Antibody mutations at a tryptophan-bearing loop of a Kriegella aquimaris protein

A tryptophan sits in a loop of the target, a predicted secreted protein from Kriegella aquimaris, just ahead of a run of aspartates and asparagines. This loop and the neighboring strands form the site for an antibody Fv. All structures here are modeled, so every effect on binding is a prediction, not a measurement.

Target, possibly one domain of the protein: MGTLYFLNVEYTEKDSGKTIVLETVPFEFAVKLDENSTTGYLWEIAALPDHIKLVKKDLVLPKSRMAGATNSRIFEFSVKEKVAGRLGLNNCRPWDNNDIVDSFVLDFAIN

Starting Fv: VH: DVQLQESGPSLVKPSQTLSLTCSVTGDSISKRTWSWIRKFPGNRLEYMGYVNNFGITYYNPSLKSRISITRDTSKNQYYLDLNSVTTEDTATYYCANNSNGYWGQGTLVTVSA VL: DIVLTQSPATLSVTPGNSVSLSCRASQSIEPGLHWYQQKSHESPRLLIKAGEPDRSGIPSRFSGSGSGTDFTLSINSVETEDFGMYFCQQRKSNSSTFGGGTKLEIK

Co-folded model of the target and the binder:
């Protein structure tokens, strides 16, 4: 088996609010979001449906550190059973989840 | 500008449920985390709990069996229900997004026979 | 859960003097605490937000400092409008807690 990738399914800010219909399992996907951690605002999971598992959470630096480049926060998920529910992430400070500056959401549905 | 306003009864009898409404204007409640906080006589503040932007709640363990926080996004309101009140629940109740400095004016609720 | 102990309970000061208000946490908190001012019959006013060195609309005579378990709100050259209650708050835990407060009053 070659390197395991979920590259065919990667969601970014443009995808927030989409409904994902789970037709088959297992289903693996990533969420990749811009993050400027120098202000203390980090992406955190705030709603996670049953049977969706976080596999990996990484901070990815841009390959080239050009001026204005931002880091990316990547979350990798695995779904082994069909599920309906909302995956929600907040950009907030880890010491103060009341201080939210941005959000990301995917709605999962079973056909 | 974001504004919060508490409403509800000012007097509740012991063993009853205290029910309060927070009406929010100037922002959608589905975008923020919203809290209930109370101030007792003697100036002690207690954080009661929150509902987040996705509708997930957290309750102070000291209140967990008695508290419920809910919301109605179509009315842009969120709610506090505190069951089985006693005179020790007499306090000024605030709704807030306190980390951004948004507080209601507070409403005094007296629990008395 | 995290307990915040504020001291002193009451602090009497002559306007123009500087004061420091203490808040001690039962466990380490980073990067800091929120600080609130509450005057009689008003809602709390956020003075210091944890993790922010500057706040628009708050007089520069208010500053927060400290780390770990020991935190201080400093008020340089206290003015008559500064009298009232001061509270610290942590939000590291979901349940969040407030300190017991310090009453700042005229001497």
């Amino acid at each position: 088996m070659g390197t395991l990738y979920f590259l065919n399914v990667e969601y970014t800010e443009k995808d927030s609010g989409k409904t994902i219909v789970l037709e088959t399992v297992p289903f693996e996907f990533a969420v990749k979001l811009d993050e400027n951690s120098t202000t203390g605002y980090l992406w955190e999971i705030a709603a996670l449906p049953d049977h969706i598992k976080l596999v990996k959470k990484d901070l990815v630096l841009p390959k080239s550190r050009m001026a204005g480049a931002t880091n990316s926060r990547i979350f990798e998920f695995s779904v082994k059973e069909k599920v309906a529910g909302r995956l929600g992430l907040n950009n907030c400070r880890p010491w103060d989840n009341n201080d939210i500056v941005d959000s990301f959401v995917l709605d999962f549905a079973i056909n | 500008d974001v504004q919060l306003q508490e409403s509800g009864p000012s007097l509740v009898k012991p063993s009853q449920t205290l029910s309060l409404t927070c009406s929010v204007t100037g922002d959608s409640i589905s975008k923020r985390t919203w809290s209930w906080i109370r101030k007792f006589p003697g100036n002690r503040l207690e954080y009661m709990g929150y509902v987040n932007n996705f509708g997930i709640t957290y309750y102070n363990p000291s209140l967990k069996s008695r508290i419920s926080i809910t919301r109605d996004t179509s009315k842009n309101q969120y709610y506090l229900d505190l069951n089985s009140v006693t005179t020790e629940d007499t306090a000024t109740y605030y709704c807030a997004n306190n980390s951004n400095g948004y507080w209601g004016q507070g409403t005094l609720v007296t629990v008395s026979a | 859960d995290i307990v915040l102990t504020q001291s002193p309970a009451t602090l009497s000061v002559t306007p123009g003097n500087s004061v420091s208000l203490s808040c001690r946490a039962s466990q380490s908190i980073e990067p800091g605490l929120h600080w609130y001012q509450q005057k009689s019959h008003e809602s709390p006013r956020l003075l210091i937000k944890a993790g922010e060195p500057d706040r628009s609309g708050i007089p520069s005579r208010f500053s927060g400092s400290g780390s770990g378990t020991d935190f201080t709100l400093s008020i340089n050259s206290v003015e008559t409008e500064d009298f009232g209650m001061y509270f610290c708050q942590q939000r590291k835990s979901n349940s969040s807690t407030f300190g017991g407060g310090t009453k700042l009053e005229i001497k």

Numbering is sequential along each chain, and antibody residues are marked heavy or light. Each variant is built on and compared with the template, the best design so far.

Variant 1. Heavy T33N + light P31K changes a CDR-H1 threonine lying against target N98 and a CDR-L1 proline resting on target W95. The pair is predicted to improve binding and becomes the template. Heavy N33 hydrogen bonds to target N98 and the N97 backbone, while light K31 keeps the W95 contact. An amide plausibly suits this polar loop, though either mutation could supply the gain.

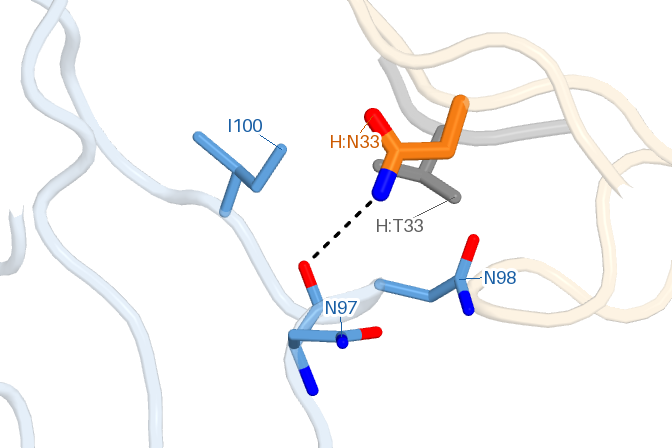
Heavy T33N near target N97, N98 and I100, with the old side chain gray, the new one orange and target residues blue. Throughout, dashed lines are the polar contacts of just the one model drawn; the discussion ignores those that don't recur across predictions.

Variant 2. Heavy N53Q + heavy Y58W alters CDR-H2, where N53 hydrogen bonds to target N90 and S103 and Y58 grazes target A46. The variant ranks far worse, and the template stays. No reliable binding pose emerges. Glutamine may hold its amide too far out, but the bulkier tryptophan could also be responsible.

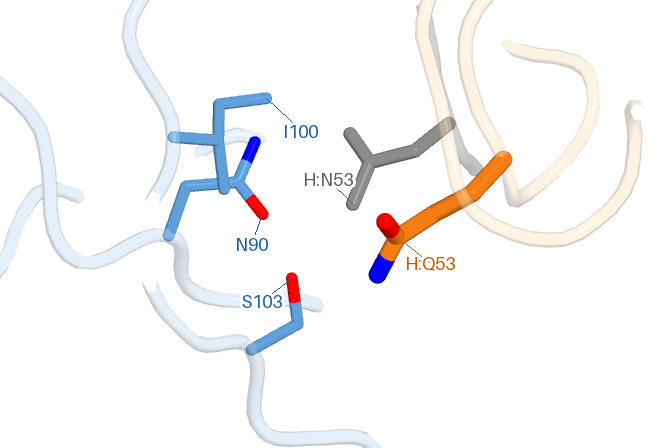
Heavy N53Q, overlaid on the earlier design's pose, with target N90, I100 and S103.

Variant 3. Heavy N100R replaces a CDR-H3 asparagine that has no consistent contact with the target. It is a better predicted binder and is carried forward. The arginine finds no lasting partner either, and heavy N33 loses its hydrogen bond to target N98, so the contacts do not explain the gain. Longer-range attraction to the loop's aspartates is one possibility.

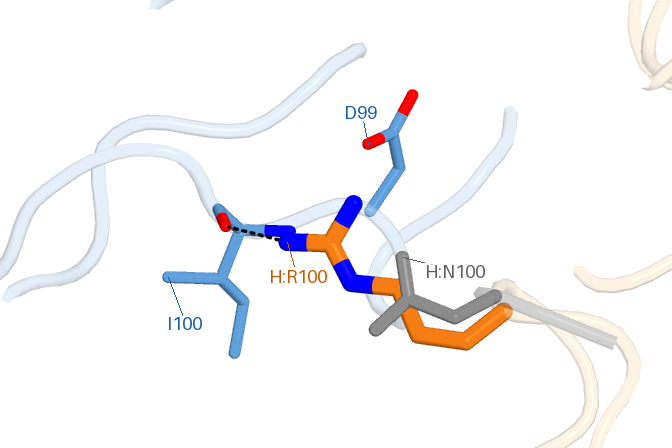
Heavy N100R with target D99 and I100.

Variant 4. Heavy S35D puts a carboxylate in place of a CDR-H1 serine at the fringe of target N98. The mutation is predicted to be harmful and is dropped. The aspartate remains just as peripheral, while light K31 leaves target W95 and light R91 loses contacts with target N97 and N98. Negative charge may be unwelcome near target D96 and D99.

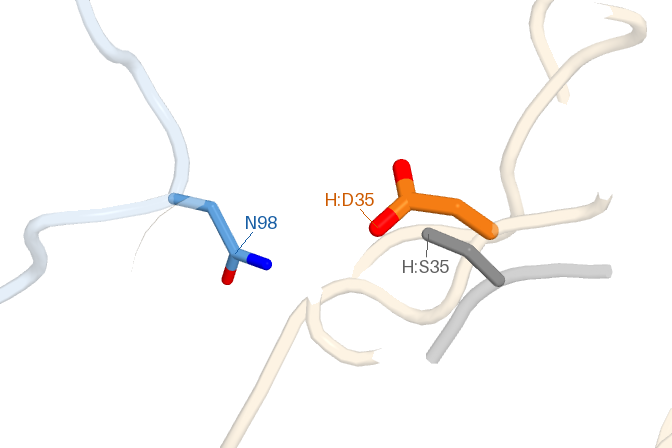
Heavy S35D beside target N98.

Variant 5. Heavy N98E + light G32P changes a CDR-H3 residue that brushes target N98 and a CDR-L1 glycine that brushes target W95. This variant scores below the template and is set aside. The glutamate gains no real contact, and both light P32 and light E30 fall away from W95. New hydrogen bonds to target D96 and N97 do not compensate. The added acid or a stiffened CDR-L1 could account for the decline.

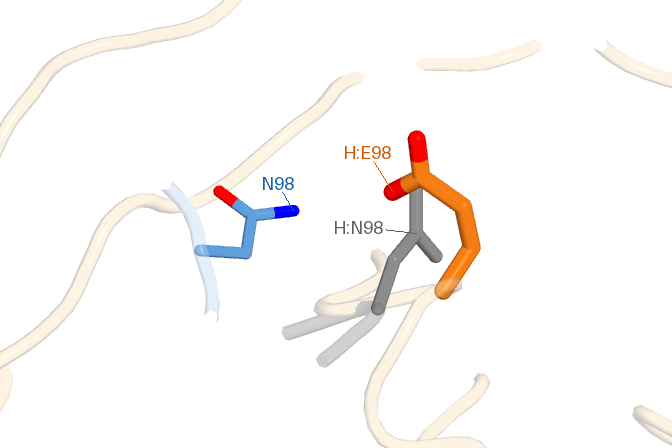
Heavy N98E beside target N98.

Variant 6. Heavy N53P + light K92L replaces the asparagine bonded to target N90 and S103, along with a CDR-L3 lysine that lies against target W95 and shares a backbone hydrogen bond with it. The result is a much poorer predicted binder, so the template holds. Proline touches target N90 and I100 but has no polar side chain to bond with. Leucine stays on W95 without the backbone bond. Lost hydrogen bonding is a likely cause, though the mutations cannot be separated.

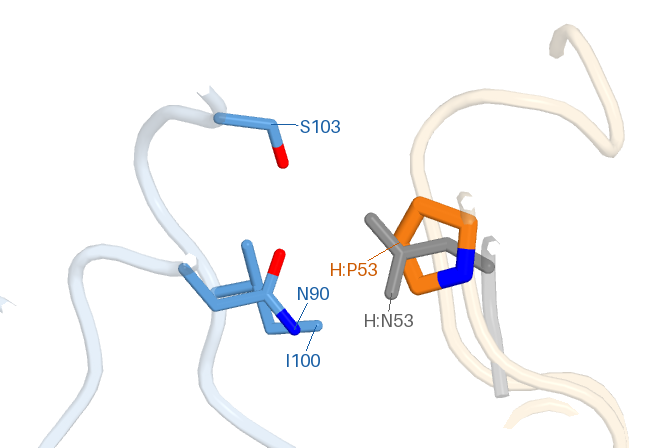
Heavy N53P with target N90, I100 and S103.

Variant 7. Heavy N52M + heavy I56V changes CDR-H2 residues that hydrogen bond to the target A46 backbone and pack against target A47, respectively. Together they are predicted to impair binding severely, and neither is kept. Methionine only skims target N90 and I100, valine only skims A46, and heavy F54 also loses A47. The pair seems to loosen the hold on this strand.

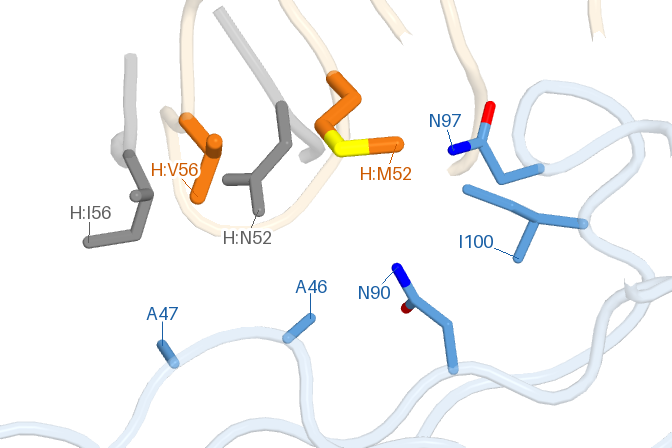
Heavy N52M + heavy I56V with target A46, A47, N90, N97 and I100.

Variant 8. Heavy N53R + light A50N swaps the partner of target N90 and S103 and a CDR-L2 alanine in faint contact with target W95. The variant scores far below the template, which is retained. The model cannot place the antibody with confidence. Arginine may be too long for the asparagine's space, although the light mutation may contribute.

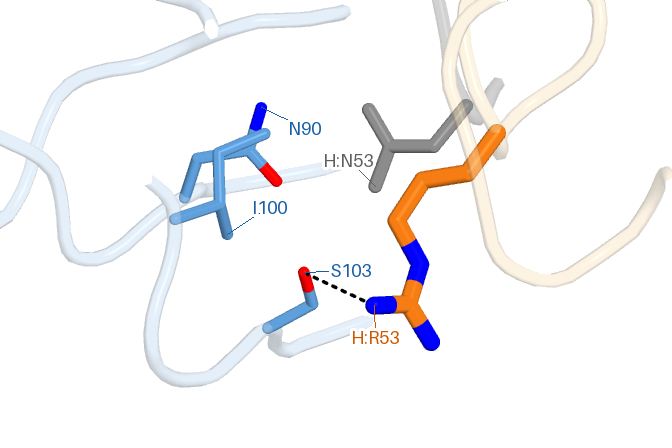
Heavy N53R with target N90, I100 and S103.

Variant 9. Heavy N52R changes only the asparagine bonded to the target A46 backbone. It ranks far worse and is discarded. Arginine forms a salt bridge with target E44, but the A46 bond disappears and its heavy-chain neighbors suffer: N53 loses target S103, F54 loses N90 and I56 loses A47. As with methionine, a long side chain appears to unsettle the fit of CDR-H2.

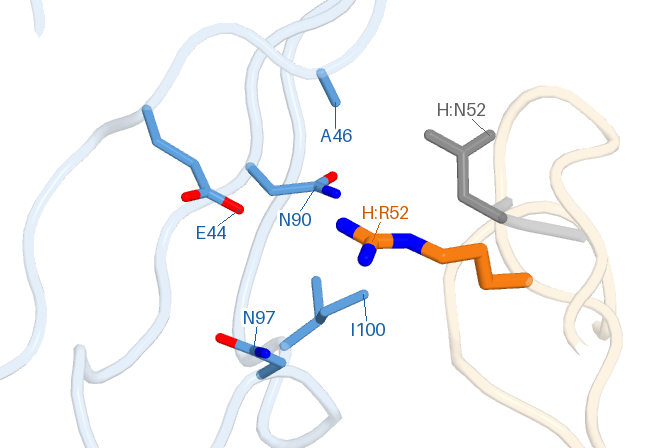
Heavy N52R with target E44, A46, N90, N97 and I100.

Variant 10. Heavy N53Y + light K92R places an aromatic ring at the position bonded to target N90 and S103, and exchanges the lysine on target W95 for another basic residue. The combination is predicted to be very harmful, leaving the template unchanged. It yields no trustworthy pose. Heavy N53 is the common factor in several large declines, which suggests a need for its short amide, although it is never mutated alone.

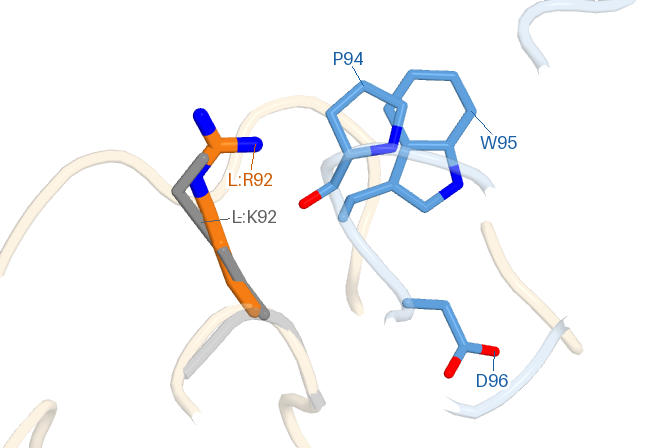
Light K92R, overlaid on the earlier design's pose, with target P94, W95 and D96.

Variant 11. Light E30M + light R91V replaces a CDR-L1 glutamate lying on target W95 and a CDR-L3 arginine that forms a salt bridge with target D96 and also contacts N97 and N98. The variant scores above the template and takes its place. Methionine covers both target P94 and W95, while valine simply packs against D96. Light E52 gains a salt bridge with target R93, and the backbone bond to W95 passes from light K92 to light A50. Nonpolar cover of the proline and indole rings may drive the gain, but neither mutation is isolated.

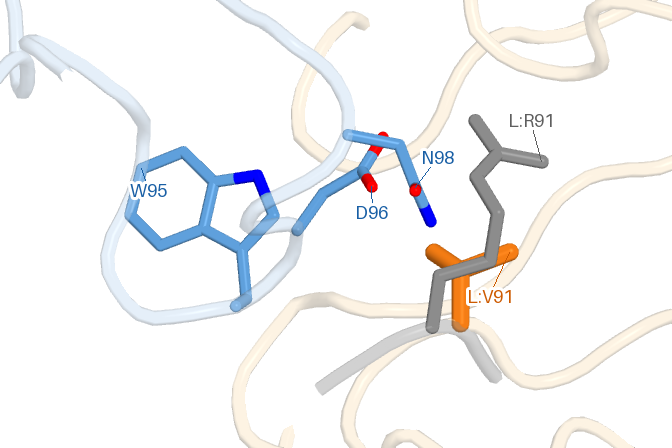
Light R91V with target W95, D96 and N98.

Variant 12. Heavy Y50S + heavy S99V changes a CDR-H2 tyrosine at the edge of target N97 and N98, and a CDR-H3 serine that bonds to the N98 backbone and packs against N98 and D99. The pair is predicted to be harmless, ranking about level with the template, and is not adopted. Heavy S50 has no regular contact, and heavy V99 keeps the packing without the hydrogen bond. Neither the ring nor that bond seems essential, unless the effects cancel.

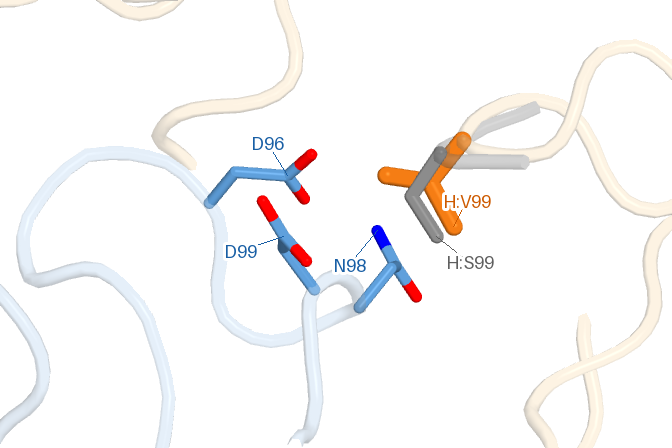
Heavy S99V with target D96, N98 and D99.

Variant 13. Heavy N52K puts lysine in place of the asparagine bonded to the target A46 backbone. It is a poorer predicted binder, and the template stands. Lysine bonds to target N98 instead, while heavy F54 and I56 both lose target A47. Every longer side chain tried here gives up the A46 bond and some A47 packing, so asparagine probably helps seat CDR-H2 on the strand.

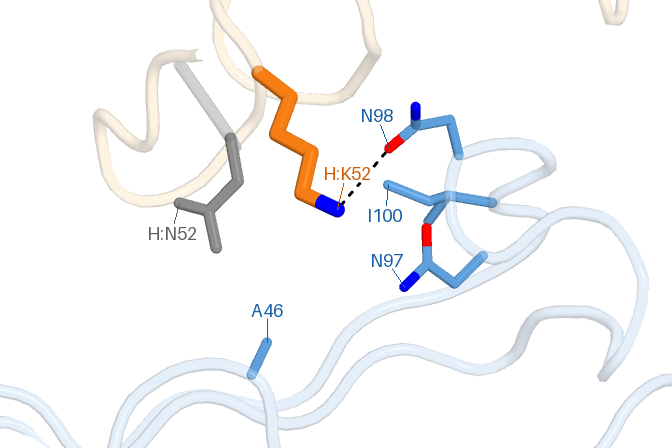
Heavy N52K with target A46, N97, N98 and I100.

Variant 14. Light G51Y + light V91S changes a CDR-L2 glycine just within reach of target W95 and the valine against target D96. The variant ranks worse and is not kept. Tyrosine packs against target R93, W95 and D96, and both new side chains hydrogen bond to D96. However, light K49 loses its salt bridge with target D99 and light M30 slips off target P94. The new contacts may come at the cost of displacing the loop.

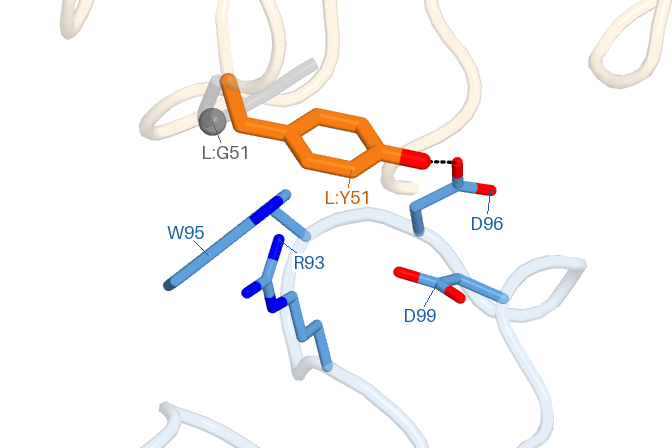
Light G51Y with target R93, W95, D96 and D99.

Variant 15. Heavy N33T + light G32D restores threonine where asparagine bonds to target N98, and replaces the glycine bordering target W95. These mutations are predicted to impair binding greatly and are dropped. Threonine still packs against N98 but bonds to the target N97 backbone instead. Aspartate moves against W95, and light M30 loses both P94 and W95. Like proline, aspartate at light 32 may disturb the way CDR-L1 meets the tryptophan, although the reversion could share responsibility.

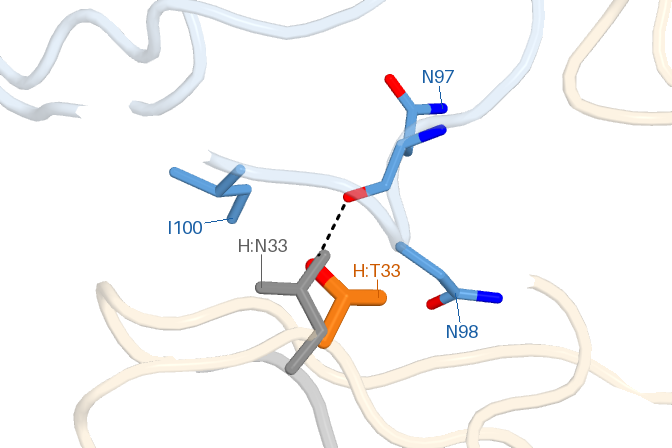
Heavy N33T with target N97, N98 and I100.

The best design is variant 11, carrying heavy T33N + heavy N100R + light E30M + light P31K + light R91V. It ranks far better than the starting Fv, and its interface is modeled with confidence.

Final Fv: VH: DVQLQESGPSLVKPSQTLSLTCSVTGDSISKRNWSWIRKFPGNRLEYMGYVNNFGITYYNPSLKSRISITRDTSKNQYYLDLNSVTTEDTATYYCANNSRGYWGQGTLVTVSA VL: DIVLTQSPATLSVTPGNSVSLSCRASQSIMKGLHWYQQKSHESPRLLIKAGEPDRSGIPSRFSGSGSGTDFTLSINSVETEDFGMYFCQQVKSNSSTFGGGTKLEIK

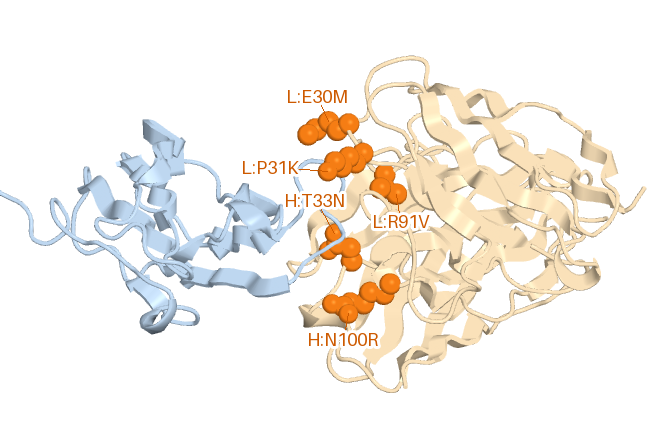
The final complex, with the target pale blue, the antibody pale orange and side chains that differ from the start as orange spheres.

On the target's strands, the predictions favor an intact CDR-H2. Heavy 52 needs a short amide for the A46 backbone, and heavy 53 probably needs one for N90 and S103. Heavy F54, never mutated here, lays its aromatic ring across target A46, A47, R86, G88, L89, N90 and V105, with the nonpolar heavy I56 beside it on A47.

On the target's loop, the favored design covers P94 and W95 with light M30 and adds the long side chains of light K31 and K92 against W95. A small nonpolar residue at light 91 meets target D96, and asparagines at heavy 33 and light 94 bond to target N98 and N97. Light K49 and E52 supply opposite charges for target D99 and R93, and arginine is preferred at heavy 100 despite lacking a stable contact.

The predictions argue against long side chains at heavy 52 and an acid at heavy 35. On the weaker evidence of paired mutations, they also disfavor replacing heavy N53 or the glycines at light 32 and 51, and adding an acid at heavy 98. A new salt bridge or hydrogen bond is not expected to help if it costs the existing fit to the strands or the loop.